# Side-chain replacements in a minibinder for the HopJ type III effector protein

The target is the HopJ type III effector protein: MTDLNTLRASLNSGEHVFADTLAFVAAGYDYQPQAFTNGDVENAAGQNEGSCKTLGLALLEGLSDQEALLAFGEHYRSVVATPEGSDHGNIRALIANGLAGVKFTAQPLTRKS

The starting binder has 69 residues: SEEELLEEGKRAIRRMIDLFRQLPPQPGLDVREWLRVTLRKYMGLNERQIDRVMREIEREYPDFFRRYQ

Co-folded model of the target and the binder:
């Protein structure tokens, strides 16, 4: 089990990959799909599960807006390289609005005991 | 109103400047273009409105834009 300090070190390394975020979630948390909105992006329960897990983690563990973006790894890096793109809508909305723009019906993650 | 839209645009850009200041440098990041796209795509400003907001913002944050030339 990796702890949160290990995650944050990876986020700040410049080389964090999205699979490491998903592995961190799988190792430390039980996941229940939840609907959420992210700015104007609507996500039904079971849709965009990578974003659901990542944003749920950020809210539960109090990651900064910067840390939440870095947790998307190579997908965040792809988004900043393509300002006019329309892919990765949840990452683009996170850049525009921060975590304050993310609203879950219920928290999708529960820490494993 | 147009004045309210321009003020909302400036608030969004100021928040994004604060965000980019705190992130590690990213190869290929064109900060000015990212900010202009945000105003166009997410705030609905036309090119004249974008030019006006960007002029005001660049005057307000000269050190930031010097850093990201």
């Amino acid at each position: 089990m990796t702890d949160l300090n290990t995650l944050r070190a990876s986020l700040n390394s410049g080389e964090h990959v999205f699979a490491d975020t998903l592995a961190f979630v799988a190792a430390g948390y039980d996941y229940q799909p939840q609907a959420f909105t992210n700015g104007d992006v609507e996500n039904a329960a079971g849709q965009n599960e990578g974003s659901c897990k990542t944003l749920g983690l950020a809210l539960l563990e109090g990651l900064s807006d910067q840390e939440a973006l870095l947790a998307f790894g190579e997908h965040y890096r792809s988004v900043v390289a393509t300002p006019e793109g329309s892919d990765h809508g949840n990452i683009r909305a996170l850049i525009a609005n921060g975590l304050a723009g993310v609203k879950f019906t219920a928290q999708p993650l529960t820490r494993k005991s | 109103s147009e004045e309210e839209l321009l003020e909302e645009g400036k608030r969004a850009i100021r928040r994004m400047i604060d965000l980019f200041r705190q992130l590690p440098p990213q190869p290929g990041l064109d900060v000015r273009e990212w900010l202009r796209v945000t105003l166009r795509k997410y705030m609905g400003l036309n090119e004249r409105q974008i030019d006006r907001v960007m002029r005001e913002i660049e005057r307000e944050y000269p050190d930031f834009f010097r850093r990201y030339q």

The site on the target combines hydrophobic helix residues (Leu69, Leu70, Val79, Val80, Ile95 and Ala96), polar neighbors such as Asp65 and Gln66, and a loop carrying Pro83, Glu84 and Gly85. The binder meets it with Arg15, Leu19 and Gln22 from helix 1, Leu23, Pro24 and Gln26 from the following loop, and Glu33, Trp34, Val37, Arg40 and Lys41 from helix 2.

Each candidate is compared with the baseline, the best design so far. All structures and binding effects here come from computation rather than measurement.

## Glu33Tyr and Trp34Tyr

The predicted consequence of Glu33Tyr and Trp34Tyr is roughly preserved binding. In helix 2, Tyr33 replaces a like-charge pairing with a hydrogen bond to target Glu84. Tyr34, however, loses tryptophan's packing on target Val79 and its hydrogen bond to the Val80 backbone. Gain and loss may cancel, and the baseline stays.

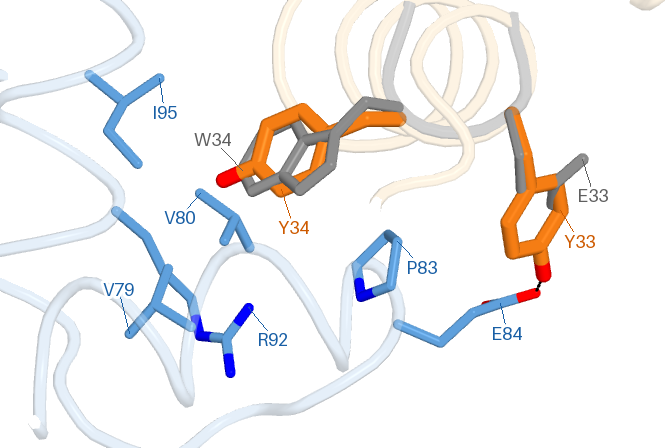
Trp34Tyr and Glu33Tyr near target Val80, Pro83 and Glu84, with old side chains gray, new ones orange and target residues blue. In every panel, a dashed line is a polar contact in that particular model; the discussion ignores those that don't recur across predictions.

## Pro25Leu, Leu29Met and Trp34Phe

Think of Pro25Leu, Leu29Met and Trp34Phe as a predicted downgrade to binding. In the baseline's loop, Pro25 makes no lasting contact and Leu29 only grazes target Val80, while Trp34 lies against the hydrophobic patch. The candidate cannot be placed reliably, so contacts cannot explain the loss.

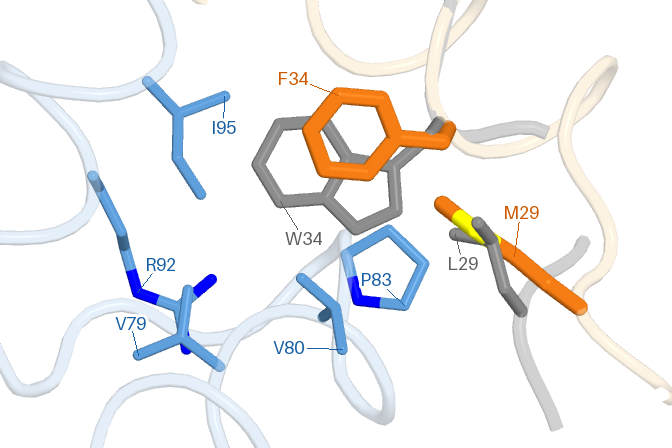
Trp34Phe and Leu29Met, overlaid on the baseline pose near target Val80, Pro83 and Ile95.

## Leu19Ser, Trp34Ile and Val37Lys

Per the model, Leu19Ser, Trp34Ile and Val37Lys probably lower affinity sharply. No dependable pose emerges. Shrinking Leu19 and Trp34, which both touch target Ile95, plausibly strips away hydrophobic packing, while Lys37 puts a charge where valine meets target Pro83.

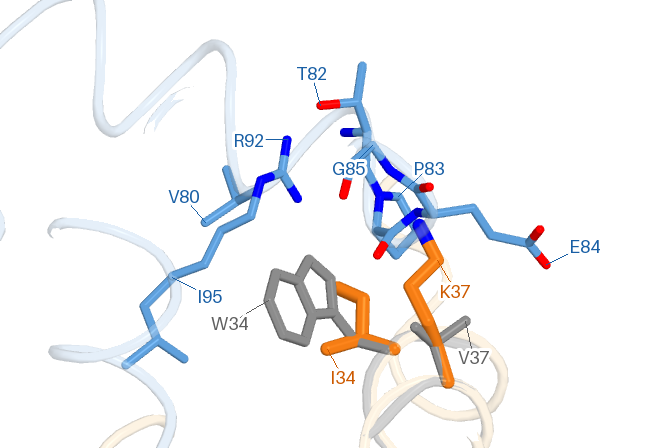
Trp34Ile and Val37Lys, overlaid on the baseline pose near target Val80, Pro83 and Glu84.

## Met16Ile and Glu33Ala

The computed consequence of Met16Ile and Glu33Ala is strengthened binding. Ala33 still rests on target Pro83 but removes a negative charge beside Glu84. In helix 1, Ile16 brushes target Ile95, as methionine does, and also Ala96. Relief of repulsion is a plausible reason, though neither replacement is tested alone. Both enter the baseline.

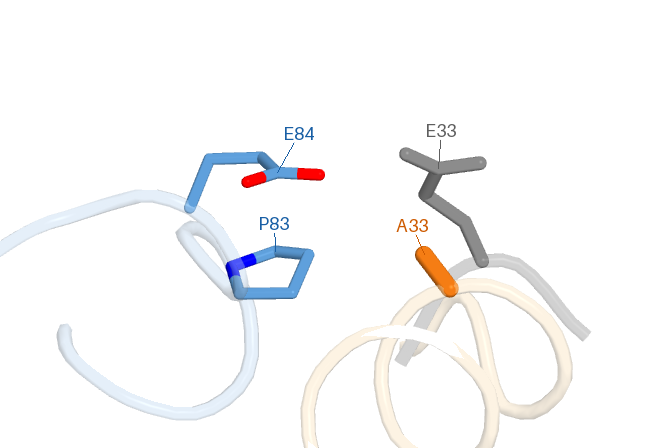
Glu33Ala beside target Pro83 and Glu84.

## Ala12Phe and Pro25Leu

Think of Ala12Phe and Pro25Leu as a large downgrade to predicted binding. Neither Ala12, in helix 1, nor Pro25 touches the target consistently, and the candidate's placement is uncertain. Proline restricts the backbone, so its removal may unsettle the loop.

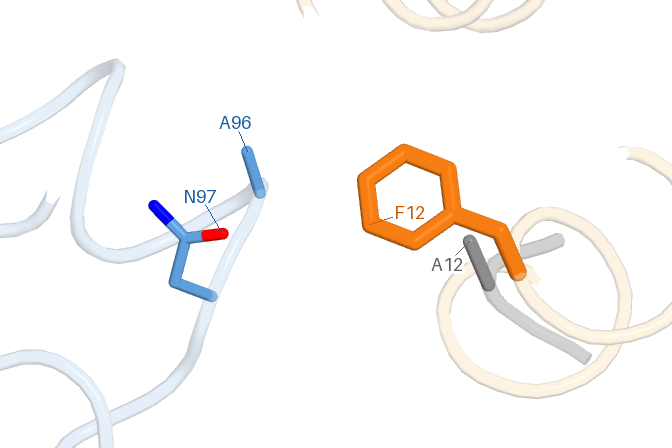
Ala12Phe near target Ala96 and Asn97.

## Gln22Thr and Gln26Pro

Per the model, Gln22Thr and Gln26Pro probably leave affinity about the same. Thr22 gives up glutamine's hydrogen bond and packing with target Gln66. The binder adopts a different pose, and position 26 moves from target Tyr76 and Val80 to Gln66 and Leu70, perhaps compensating. The baseline is unchanged.

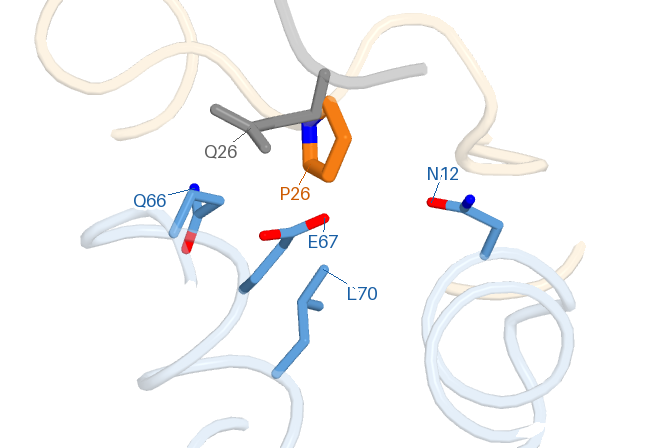
Gln26Pro near target Gln66 and Leu70, with the old binder overlaid on the new pose.

## Ala12Phe, Leu29Met and Trp34Phe

The modelled consequence of Ala12Phe, Leu29Met and Trp34Phe is stronger binding. Phe12 gains packing on target Ala96, and Met29 maintains the contact with target Val80. Phe34 lacks tryptophan's hydrogen bond and its reach to target Val79 and Arg92, but still covers Val80, Pro83 and Ile95. Elsewhere, binder Phe20 gains target Val80, while binder Gln26 and Ala33 lose their packing on Tyr76 and Pro83.

All three replacements enter the baseline. Each appears earlier alongside Pro25Leu, which suggests that losing the proline hurts those candidates.

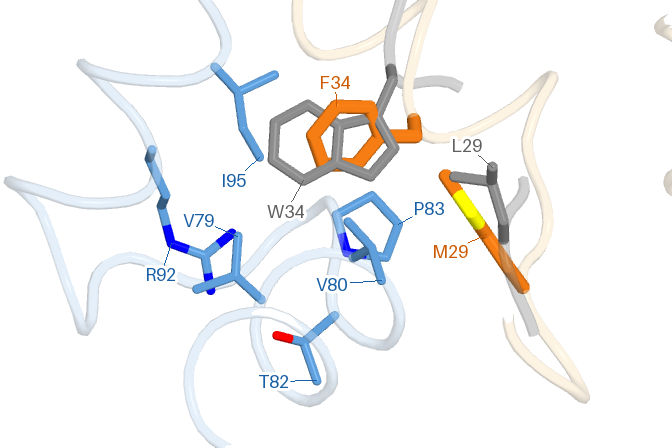
Trp34Phe and Leu29Met near target Val80, Pro83 and Ile95.

## Phe12Tyr, Ala33Tyr and Phe34Met

Think of Phe12Tyr, Ala33Tyr and Phe34Met as a steep downgrade to expected binding. Tyr12 adds hydrogen bonds to target Ala96 and Asn97, and Tyr33 adds one to target Glu84. Met34 keeps target Pro83 but loses Val80 and Ile95. Surface hydrogen bonds compete with water, so they may not repay the lost ring packing.

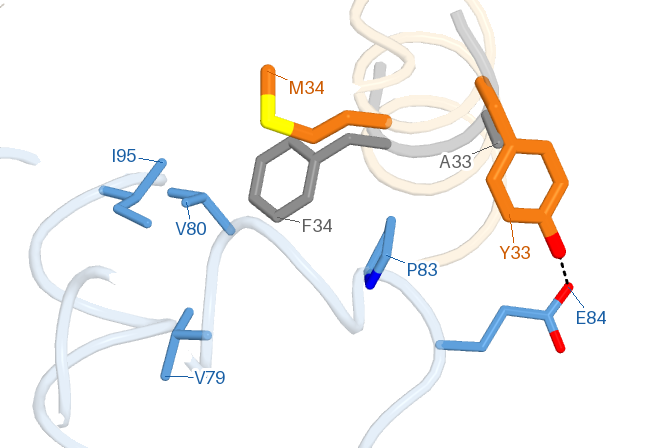
Phe34Met and Ala33Tyr near target Val80, Pro83, Glu84 and Ile95.

## Phe20Arg and Arg40Ala

Per the model, Phe20Arg and Arg40Ala probably reduce affinity greatly. In the baseline, Phe20 of helix 1 lies against target Val80, and Arg40 now only skims target Glu84. Placing a charge against a hydrophobic surface could be costly, but there is no trustworthy pose to check.

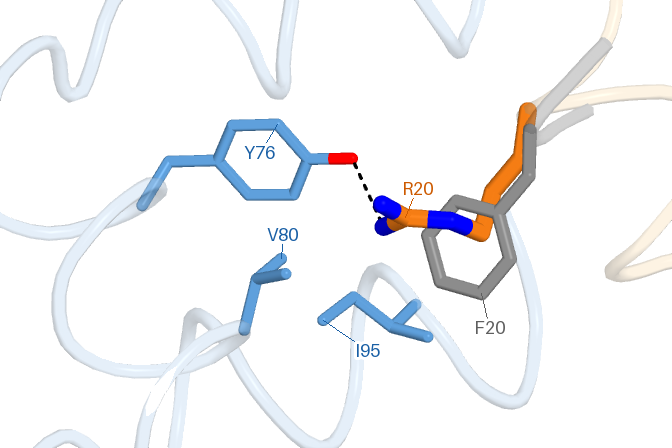
Phe20Arg near target Tyr76, Val80 and Ile95.

## Phe12Val, Val37Leu and Lys41Arg

The predicted consequence of Phe12Val, Val37Leu and Lys41Arg is much weaker binding. Val12 scarcely reaches target Ala96, while Leu37 keeps valine's partners, target Pro83 and Glu84. Where Lys41 grazes target Arg92, Arg41 brings its positive charge close and hydrogen-bonds to the target's Gly85 backbone. Lost packing at position 12 may contribute, but the effects cannot be separated.

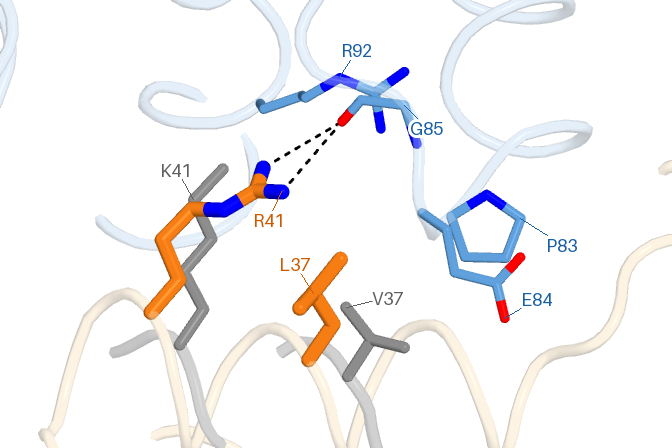
Lys41Arg and Val37Leu near target Pro83, Glu84, Gly85 and Arg92.

## Lys41Arg and Tyr61His

Think of Lys41Arg and Tyr61His as a predicted upgrade to binding. Arg41 again bonds to the target's Gly85 backbone, which may outweigh repulsion from Arg92. Binder Leu23 gains target Tyr76, and binder Gln22 switches to a backbone hydrogen bond with Gln66. Loop position 61 stays off the interface, though an indirect effect is possible. Both replacements join the baseline.

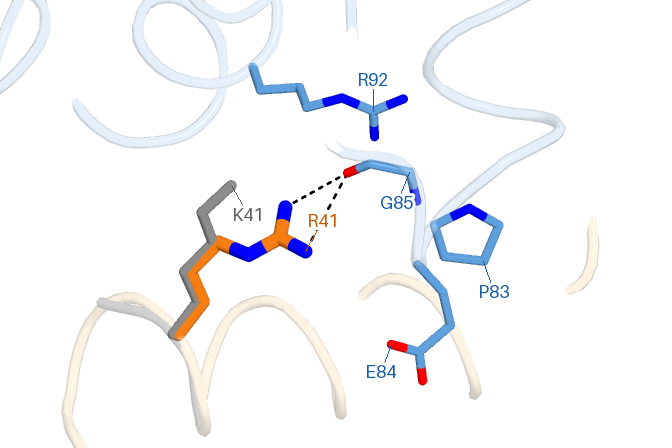
Lys41Arg near target Gly85 and Arg92.

## Gln22Ile and Tyr42Gln

Per the model, Gln22Ile and Tyr42Gln probably lower affinity substantially. The pose changes: Ile22 leaves target Gln66, and position 42, in helix 2, trades target Ala96 for Arg77. The original pair may help hold the binder's orientation.

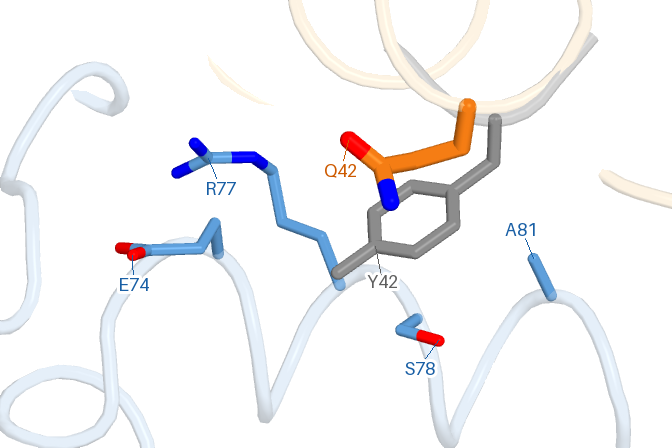
Tyr42Gln near target Arg77, with the old binder overlaid on the new pose.

## Gln22Glu, Phe34Trp and Val37Ala

The computed consequence of Gln22Glu, Phe34Trp and Val37Ala is greatly weakened binding. Without a reliable pose, any explanation is tentative. Glu22 introduces negative charge at the contact with target Gln66, next to Asp65. Trp34 enlarges the ring facing target Val80, and Ala37 offers less surface to target Pro83 and Glu84.

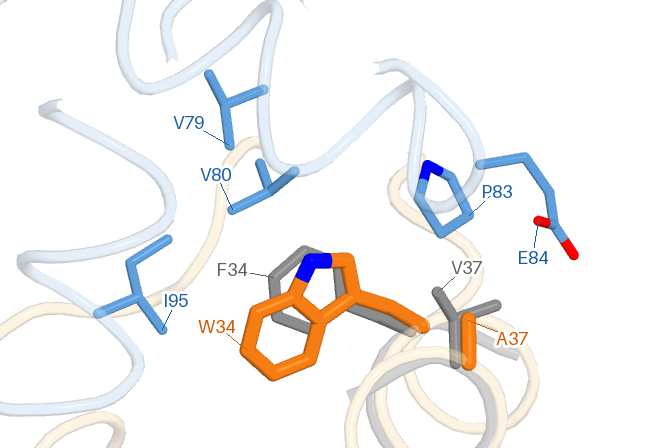
Phe34Trp and Val37Ala, overlaid on the baseline pose near target Val80, Pro83 and Glu84.

## Leu19Asp and Met29Ile

Think of Leu19Asp and Met29Ile as a severe downgrade to modelled binding. Leu19 nestles among target Asp65, Gln66, Leu69 and Ile95, where aspartate would face hydrophobic neighbors and a like charge. Ile29 puts a branched side chain where flexible methionine meets target Val80. Either could hurt, but the candidate has no clear placement.

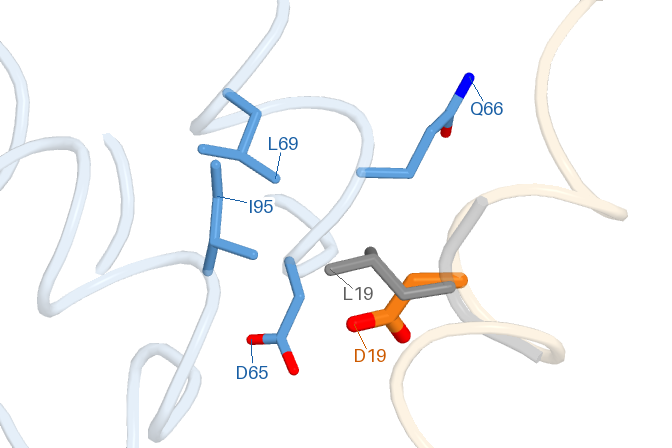
Leu19Asp, overlaid on the baseline pose near target Asp65, Gln66, Leu69 and Ile95.

## Phe12Asn and Leu19Phe

Per the model, Phe12Asn and Leu19Phe probably cut affinity sharply. Asn12 hardly touches target Ala96, Phe19 loses target Ile95, and binder Leu23 slips off target Tyr76. The ring may fit position 19 less well than leucine, though the smaller residue at 12 could matter as much.

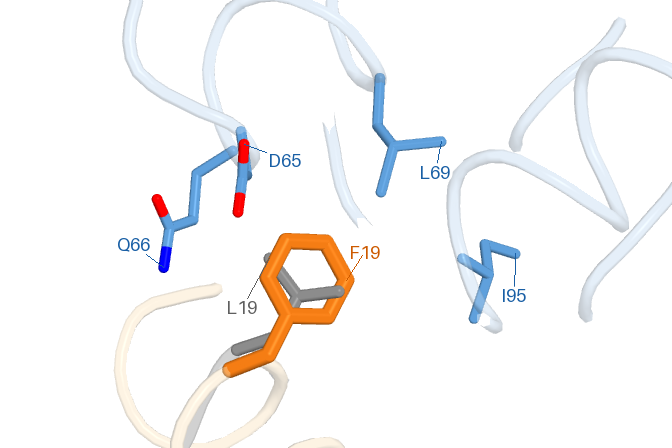
Leu19Phe among target Asp65, Gln66, Leu69 and Ile95.

## Phe12Lys and Phe34Trp

The expected consequence of Phe12Lys and Phe34Trp is essentially preserved binding. Lys12 exchanges packing for hydrogen bonds to the target's Ala96 backbone and Asn97. Trp34 recovers target Val79 and the bond to the Val80 backbone. These gains may offset the loss of Phe12, and the baseline stands.

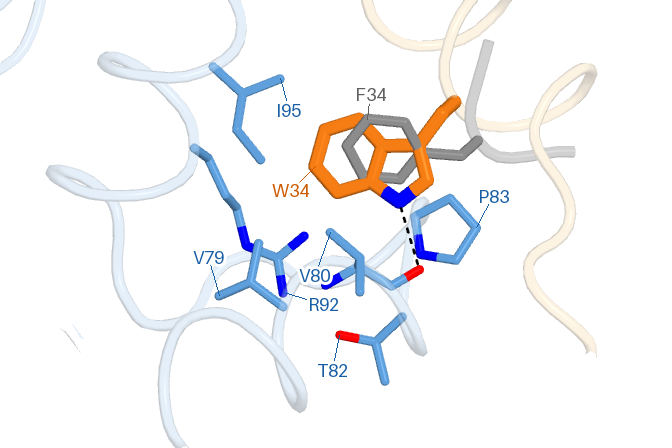
Phe34Trp near target Val79, Val80, Pro83 and Ile95.

## What this target wants from a binder

The best design carries Ala12Phe, Met16Ile, Leu29Met, Glu33Ala, Trp34Phe, Lys41Arg and Tyr61His. It has a confidently modelled interface and is predicted to bind far better than the starting binder.

Its sequence is: SEEELLEEGKRFIRRIIDLFRQLPPQPGMDVRAFLRVTLRRYMGLNERQIDRVMREIEREHPDFFRRYQ

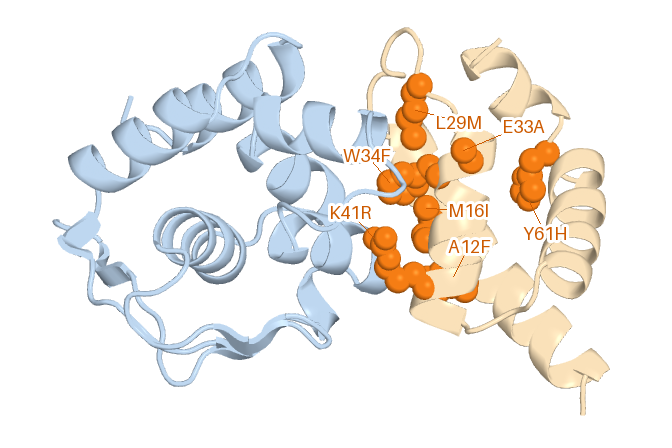
The final complex, with the target pale blue, the binder pale orange and side chains that differ from the start as orange spheres.

The predictions favor hydrophobic coverage of the site, although grouped replacements make each preference an inference. On the binder, that means leucine at 19 against target Leu69 and Ile95, and an aromatic ring at 34 over target Val80, Pro83 and Ile95. Binder Phe20 and Met29 add cover for target Val80, binder Val37 meets Pro83, and binder Phe12 and Tyr42 meet Ala96. Lysine at 12 is tolerated alongside Trp34.

Around that core, the favored binder has Gln22 beside target Gln66, a small neutral residue at 33 near target Glu84, and Arg41 reaching the target's Gly85 backbone. The predictions argue against losing binder Pro25, putting polar or bulkier residues at 19 or a charge at 20, removing the ring at 34, and shrinking Phe12 to valine or asparagine.